Target, the 16S rRNA (guanine(966)-N(2))-methyltransferase RsmD from an Acholeplasmataceae bacterium: MKIISGKHRSRIIKYHKSETTRPTSNMVREGVFNMLSDITDFTVLDLFAGSGQYGLEALSRGAKHVYFNDIDRKNVKLIKENIKSLNEELNATVHNLDYEKAINHYENNNLKFDLIFIDPPYFKGIYENVIKLILPRLNETGVIIIEISKTLDLDLSNFNIEILKDRNYGSKRILIITSI

Starting binder, a 126-residue nanobody (VHH): DVQLVESGGGLVQAGGSLRLSCAASGFTFSEDKMYWGRQAPGKGREWVSGIGWSGNVKAYASSVKGRFTISRDNAKNTLYLQMNNLKPEDTALYYCVKEVDLDLENPHYYDPLTYWGQGTQVTVSS

Modelled complex:
Amino acid sequence: MKIISGKHRSRIIKYHKSETTRPTSNMVREGVFNMLSDITDFTVLDLFAGSGQYGLEALSRGAKHVYFNDIDRKNVKLIKENIKSLNEELNATVHNLDYEKAINHYENNNLKFDLIFIDPPYFKGIYENVIKLILPRLNETGVIIIEISKTLDLDLSNFNIEILKDRNYGSKRILIITSI
Amino acid sequence: DVQLVESGGGLVQAGGSLRLSCAASGFTFSEDKMYWGRQAPGKGREWVSGIGWSGNVKAYASSVKGRFTISRDNAKNTLYLQMNNLKPEDTALYYCVKEVDLDLENPHYYDPLTYWGQGTQVTVSS
């Protein structure tokens, strides 16, 4: 697994051995960042971080600070190892919470974000619930990146949002949304 | 329980030097980033310096950059601040700071979620 662009370009990052690295996974991440403008000085949230691939790429591309969260302690340990290998320890905060508790913590600390990545494990209603809870944490011009299965029928009509991009990359669908 | 105990403050003349220490316990020091903060009389709290858990990444407020050096000894669970070329405006209560670890083993711990010590007084005379 490697960083695609920025100050850490081509650096190897660790990932779970139980996951197979596929070309579509690298293609999805590259596609997402190609759809974004310059993210220099952004405050970023990687809410379901896994090995931290989105958040670490954002750090490499000049994000001011990245908040990583994951419910799995093995993922949190891996994220911290990757941050250390990139010398980004002061530009990153790592939490080990379920997503509802993480969002509650951000609210209590008045944290808002310019860029939010949402790539949760699927269960019915997860995307709608995450979006409902996280929208107040989005800065005025911020965007949310949602990675979903290509076949998932997701209805966002009940939210005050605009879909800026809607792209397919292999089996994945990427939505970029903003608050109205 | 997290404990942070600062020492090394005192009275020093302008241009002088002091070295502050912070003895840490009650958490895995080597896995956490650490900070120094200060509070001058009648002023709000000011961030001074930060250091990553490896000790290799450091940052400084513009008012102290080039004069202060943060370091850590993970084997001794100790944070340091070397202060050189001290100025009267550096007069403050100095304290070390740790952010709260938020994880499933401590889900009830919350805001205001910074640990800090009692502080050590630094007074710089002109």

The site ran from target helix residues K80 and K84, through a loop carrying N87, E89 and L90, along the strand from A92 to N96, and on to L97 and the helix bearing H105. The nanobody's CDR1 and CDR2 met the loop end, with K33 and V57 against target L90 and W53 beside target E89. In CDR3, L102 and L104 made backbone hydrogen bonds with target N96, and D103 formed a salt bridge with target R73.

All structures and binding effects here were computed, not measured, and may be mistaken. Numbering is sequential along each chain and follows no antibody scheme. Each candidate carried substitutions in the binder and was compared with the parent, the best design up to that point.

When L104P+D111E was introduced, the predicted complex was about as tight as before. Proline has no backbone NH, and CDR3 position 104 gave up its hydrogen bonding with target N96 and its contact with I71, resting against target L97 instead. E111 lost the faint contact of D111 with target N108 and N109. The new packing may have offset the losses, and the parent stayed.

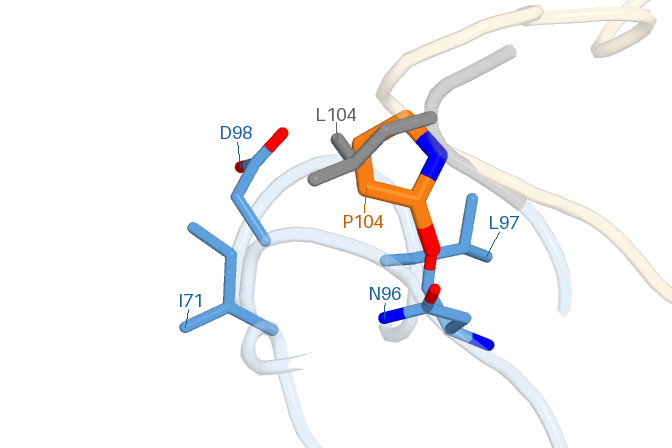
L104P near target I71, N96, L97 and D98, with the old side chain gray, the new one orange and target residues blue. In every panel, a dashed line is a polar contact in that particular model; the text counts only contacts that most of the models share.

For S54D+E99I+D103S, predicted binding held roughly steady. In CDR2, D54 traded hydrogen bonds to target E89 for a salt bridge with target K84, while bringing its negative charge close to E89. In CDR3, S103 lost the bridge to target R73, and I99 only grazed target T93, as E99 had. Binder D101 gained a bridge to target K80. The exchanges seemed to cancel, and none was kept.

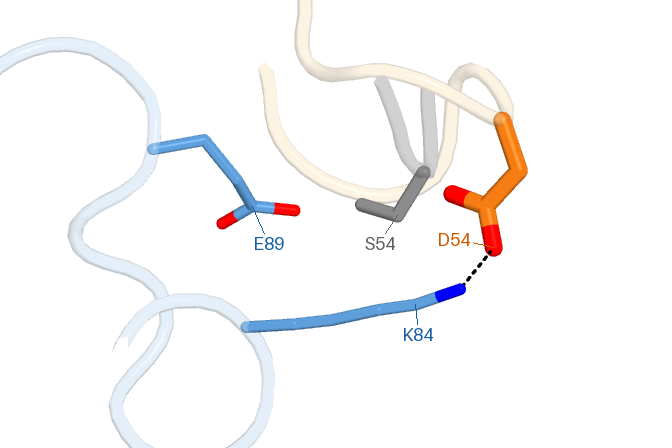
S54D beside target K84 and E89.

With E99P+L102F, the binding prediction was unfavorable. The candidate could not be placed reliably on the target. L102 had nestled among target H95, L97 and H105, where phenylalanine may have fitted poorly, and proline at 99 may have distorted the base of CDR3.

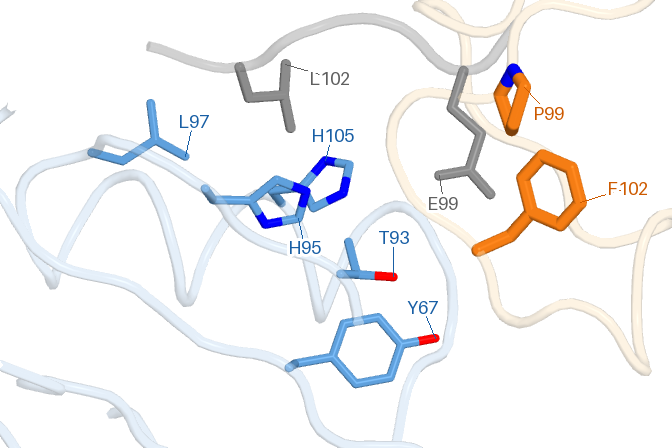
L102F and E99P laid onto the parent's pose, with target Y67, T93, H95, L97 and H105.

The modelled effect of D111N+P112Q on binding was favorable, and this candidate became the parent. Where D111 had only brushed target N108 and N109, N111 hydrogen-bonded to N108, plausibly because an amide can donate a hydrogen bond as well as accept one. Q112 lightly reached target H105 and N109, and binder Y110 settled against target K101. Removing the proline may also have let this part of CDR3 adjust.

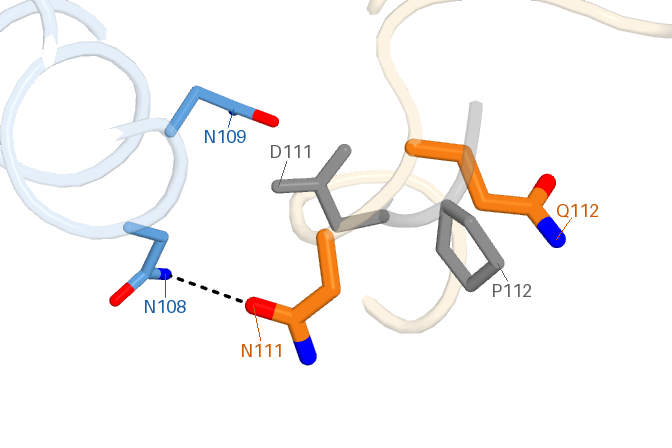
D111N and P112Q with target N108 and N109.

S30G+W53Y+Y110E came out as a predicted loss for binding. W53 had spread over target K80, I83 and E89 and hydrogen-bonded to E89, whereas the smaller Y53 lay only against target K84. E110 exchanged packing against target K101 for a backbone hydrogen bond to H105, and CDR1 position 30 had no lasting contact either way. CDR3 regained contacts with target N96, apparently too little to make up for the lost aromatic surface.

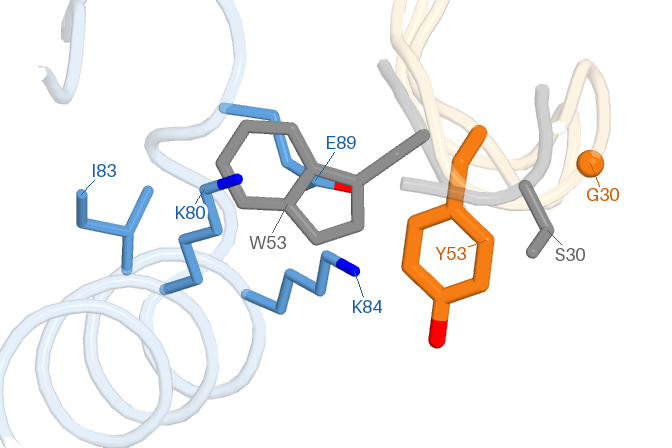
W53Y and S30G, with target K80, I83, K84 and E89.

I51P+E99Y+Y110M was predicted to bind far more poorly than the parent, and no dependable complex emerged. I51 and E99 had been marginal contacts of target L90 and T93, and Y110 had leaned on target K101. Proline in the strand leading into CDR2 could have disturbed the fold, though its effect was not isolated.

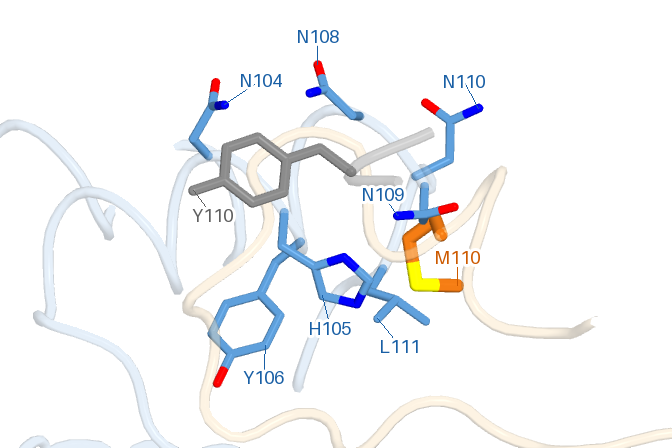
Y110M laid onto the parent's pose, with target N104 to Y106 and N108 to L111.

When W53R+L104W was introduced, the modelled complex was weaker and the binder shifted position. R53 kept none of the tryptophan's contacts, perhaps because a positive charge was unwelcome near target K80 and K84, and neighboring S54 lost its hold on target K84 and E89. W104 left the leucine's place against target L97 and K101 and merely skimmed target R73.

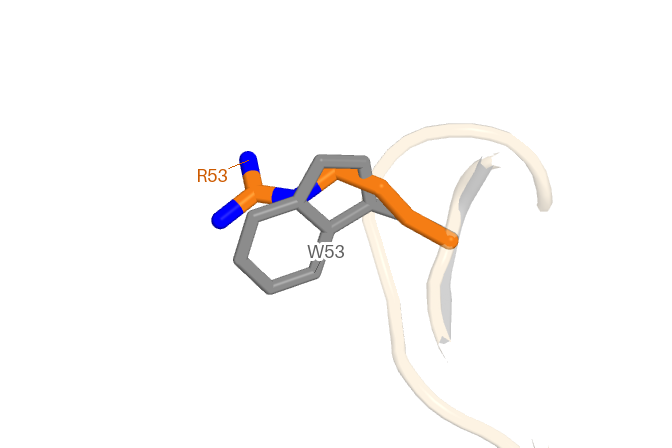
W53R, with the old binder laid onto the new pose and no target residue close enough to draw.

For A59N+T114F, predicted binding improved, and both substitutions were carried forward. In CDR2, the longer N59 lay against target L90, which alanine had scarcely reached. CDR3 position 114 made no lasting target contact before or after, so any contribution from it was probably indirect. Binder W53 also gained packing with target K84, E99 with target T93, and L102 recovered its backbone bonding with target N96.

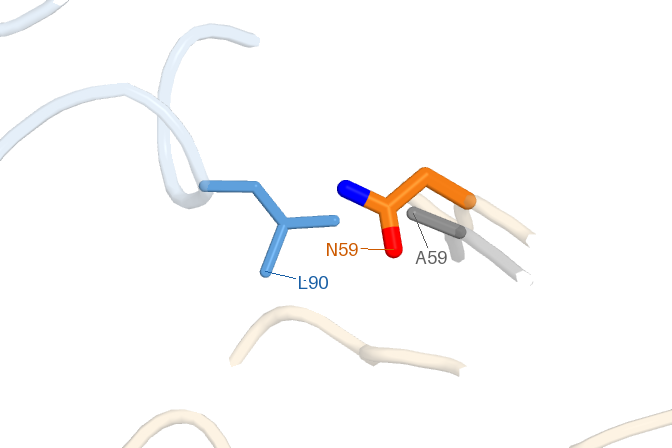
A59N beside target L90.

With G52L+V57Y, the binding prediction was strongly unfavorable, and the binder's placement became uncertain. G52 had sat just at the edge of target E89 and L90, and V57 against target N87 and L90. Both substitutions added bulk around the same target loop, so crowding was a plausible cause.

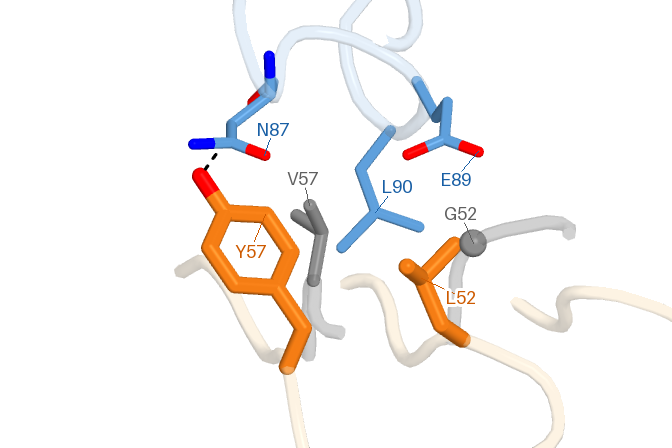
V57Y and G52L with target N87, E89 and L90.

The modelled effect of S54D+Y110I+L113Q was favorable, making it the new parent. Y110 had by now only skirted target H105 and N109, but I110 fitted against target L97 and H105 and made a backbone hydrogen bond to H105. A compact hydrophobic side chain seemed to suit that patch. Q113 kept the leucine's contacts with target N109 and L111, while D54 lost the serine's bonds to target E89. Binder W53 let go of target K80 and I83 as CDR1 moved in, with E31 bonding through its backbone to target K84, and K33 and the like-charged D32 approaching target E89.

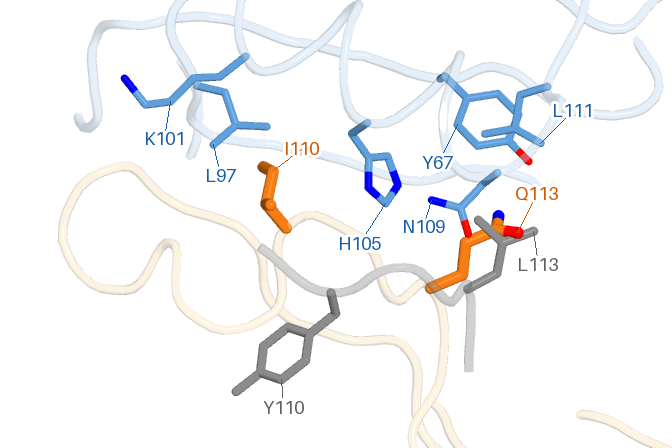
Y110I and L113Q with target Y67, L97, K101, H105, N109 and L111.

L102A+I110L amounted to a predicted loss for binding. A102 no longer reached target L97 or bonded with the backbone of target N96. L110 kept its backbone bond to target H105 but no longer lay against that residue. The recent CDR1 contacts disappeared too. Thinner coverage of the L97 and H105 patch probably outweighed the hydrogen bonds that binder Q113 gained with target Y67 and N109.

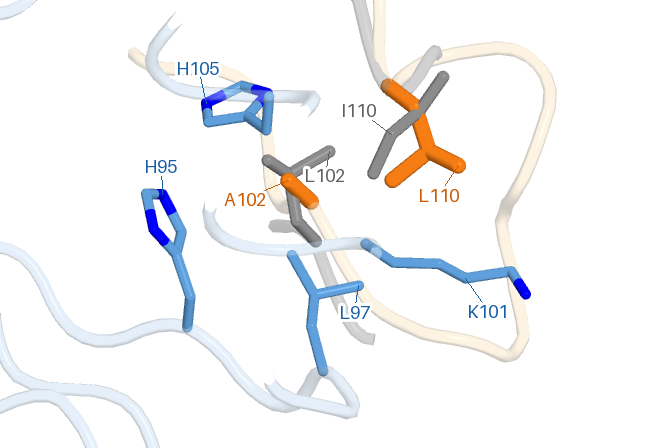
I110L and L102A with target H95, L97, K101 and H105.

Y35S+G50N was expected to bind much more poorly than the parent, and it yielded no trustworthy pose. Y35 in CDR1 had rested against target L90, with G50 of CDR2 just in reach of the same leucine. Removing the ring and adding a polar side chain nearby may have spoiled the hydrophobic seat for L90.

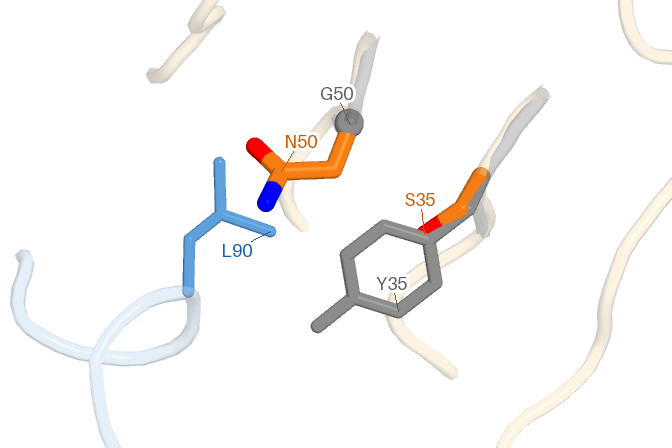
G50N and Y35S laid onto the parent's pose, with target L90.

When Y35W+L102Y was introduced, the predicted complex was weaker. W35 still met target L90, and Y102 kept the leucine's contacts with target H95, N96, L97 and H105. Binder I110 gained a backbone bond to target N109 but lost contact with L97. The larger ring at 102 may have displaced it, although the contacts explained little of the decline.

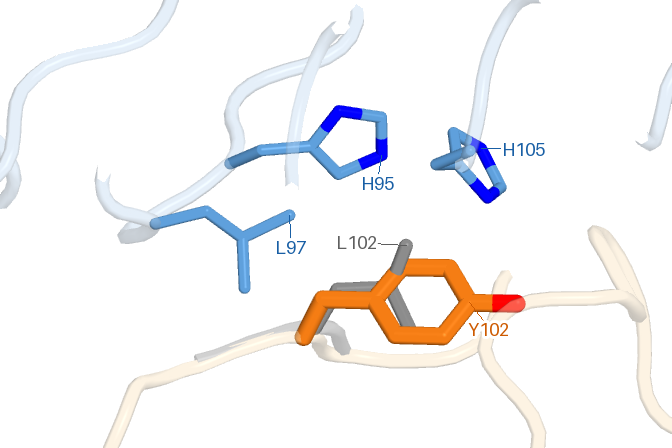
L102Y with target H95, L97 and H105.

For Y35F+V57R+D103N, predicted binding was about unchanged, so the parent stayed. F35 still lay against target L90, suggesting that the tyrosine hydroxyl was dispensable. R57 retained target L90 but not N87. N103 remained against target N96 without the salt bridge to R73, the second time that bridge had gone with no clear net cost.

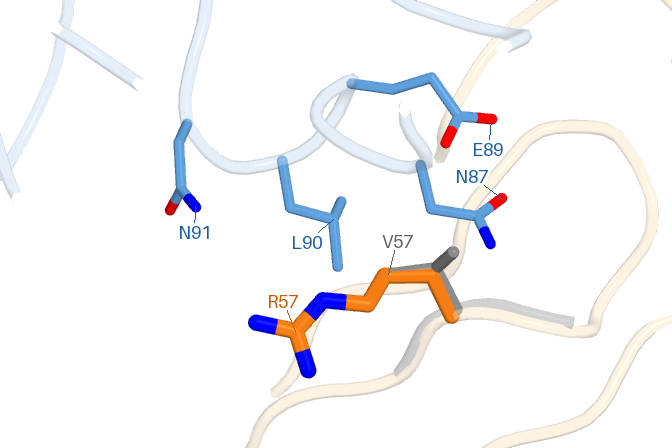
V57R with target N87, E89, L90 and N91.

With D32V+I110T, the binding prediction was unfavorable. V32 removed a negative charge from beside target E89, which might have been expected to help. However, the smaller, polar T110 lost target L97 and only brushed H105. Binder Y35 also came away from target L90, while W53 regained target K80 and I83 and D54 bridged to target K84. The lost hydrophobic packing was a plausible reason for the drop.

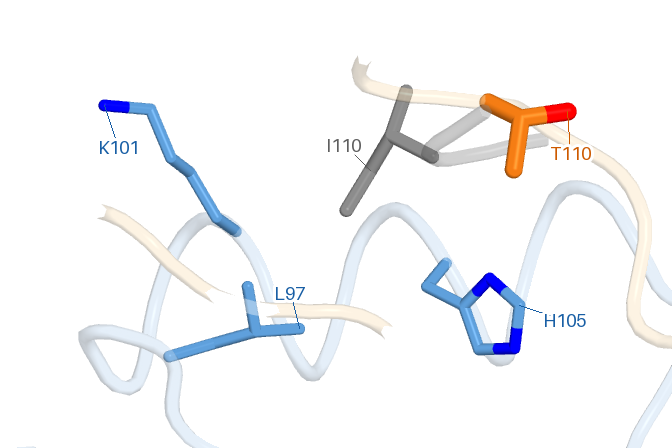
I110T with target L97, K101 and H105.

The modelled effect of N59T+N111H was strongly unfavorable, leaving no reliable binding position. N59 had touched target L90, and N111 had hydrogen-bonded to target N108 and, through its backbone, to N109. The branched threonine or the bulkier histidine may have been a poor fit, but the candidate could not distinguish between them.

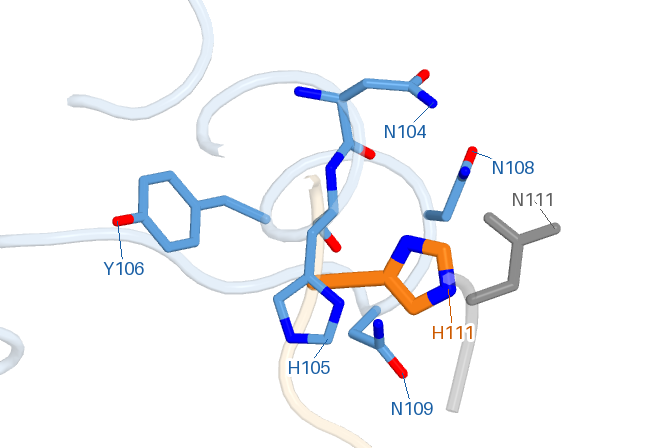
N111H laid onto the parent's pose, with target N104, H105, Y106, N108 and N109.

G50S+I110V was a large predicted loss for binding, and the complex could not be modelled with confidence. Both changes were small. Serine added a side chain close to target L90, and valine shortened the one covering target L97 and H105. As with G50N, the result was consistent with there being little room at binder position 50.

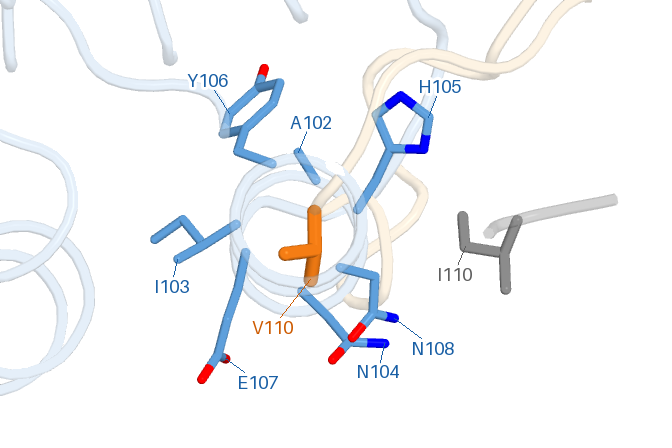
I110V laid onto the parent's pose, with target A102 through N108.

I51V+D101E+L102T was predicted to be a far poorer binder than the parent. V51 still grazed target L90, and E101 preserved the salt bridge to target K80. T102 kept target H95, L97 and the N96 backbone bonding but lost H105, while binder E31 and K33 lost contacts with target K84 and E89. These changes only partly accounted for so large a fall.

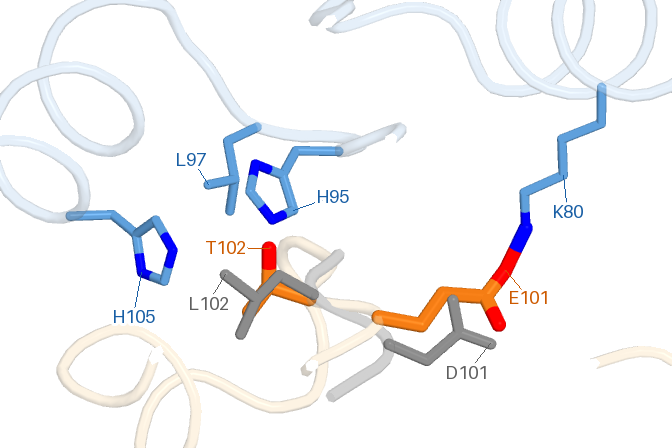
L102T and D101E with target K80, H95, L97 and H105.

The best design overall carried S54D+A59N+Y110I+D111N+P112Q+L113Q+T114F. It had a confidently modelled interface and was predicted to bind far better than the start.

Final binder: DVQLVESGGGLVQAGGSLRLSCAASGFTFSEDKMYWGRQAPGKGREWVSGIGWDGNVKNYASSVKGRFTISRDNAKNTLYLQMNNLKPEDTALYYCVKEVDLDLENPHYINQQFYWGQGTQVTVSS

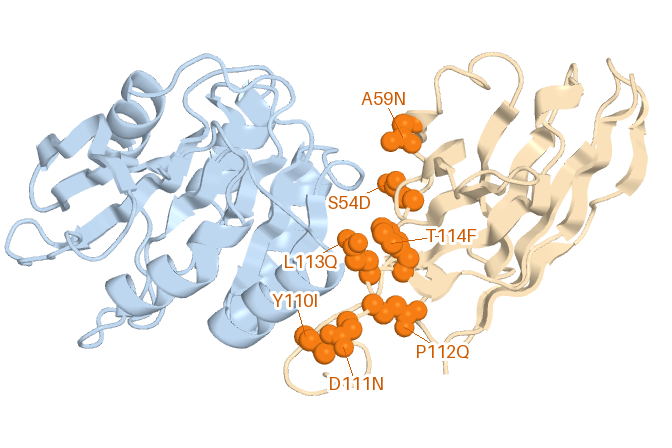
The whole final complex, with the target pale blue, the binder pale orange and side chains that differ from the start as orange spheres.

Taken together, the predictions favored a binder that gripped two hydrophobic spots on this target, though substitutions always came in groups and single-position preferences remain inferences. Around target L90, they favored an aromatic ring at binder position 35 (tyrosine or phenylalanine), support from K33, V57 and N59, and glycine at 50 and 52, with W53 lying over target K84 and E89. At target H95, L97 and H105, they favored the medium-sized aliphatic side chains of L102 and I110, with the backbone of binder 102 and 104 bonded to target N96. A neutral amide at binder 111 suited target N108.

Salt bridges from binder D101 to target K80, and from D103 and E105 to target R73, completed the interface, although the D103 bridge appeared expendable. The predictions argued against adding side chains at 50 or 52, replacing W53, swapping L102 for a smaller or aromatic residue, and even conservative changes to I110.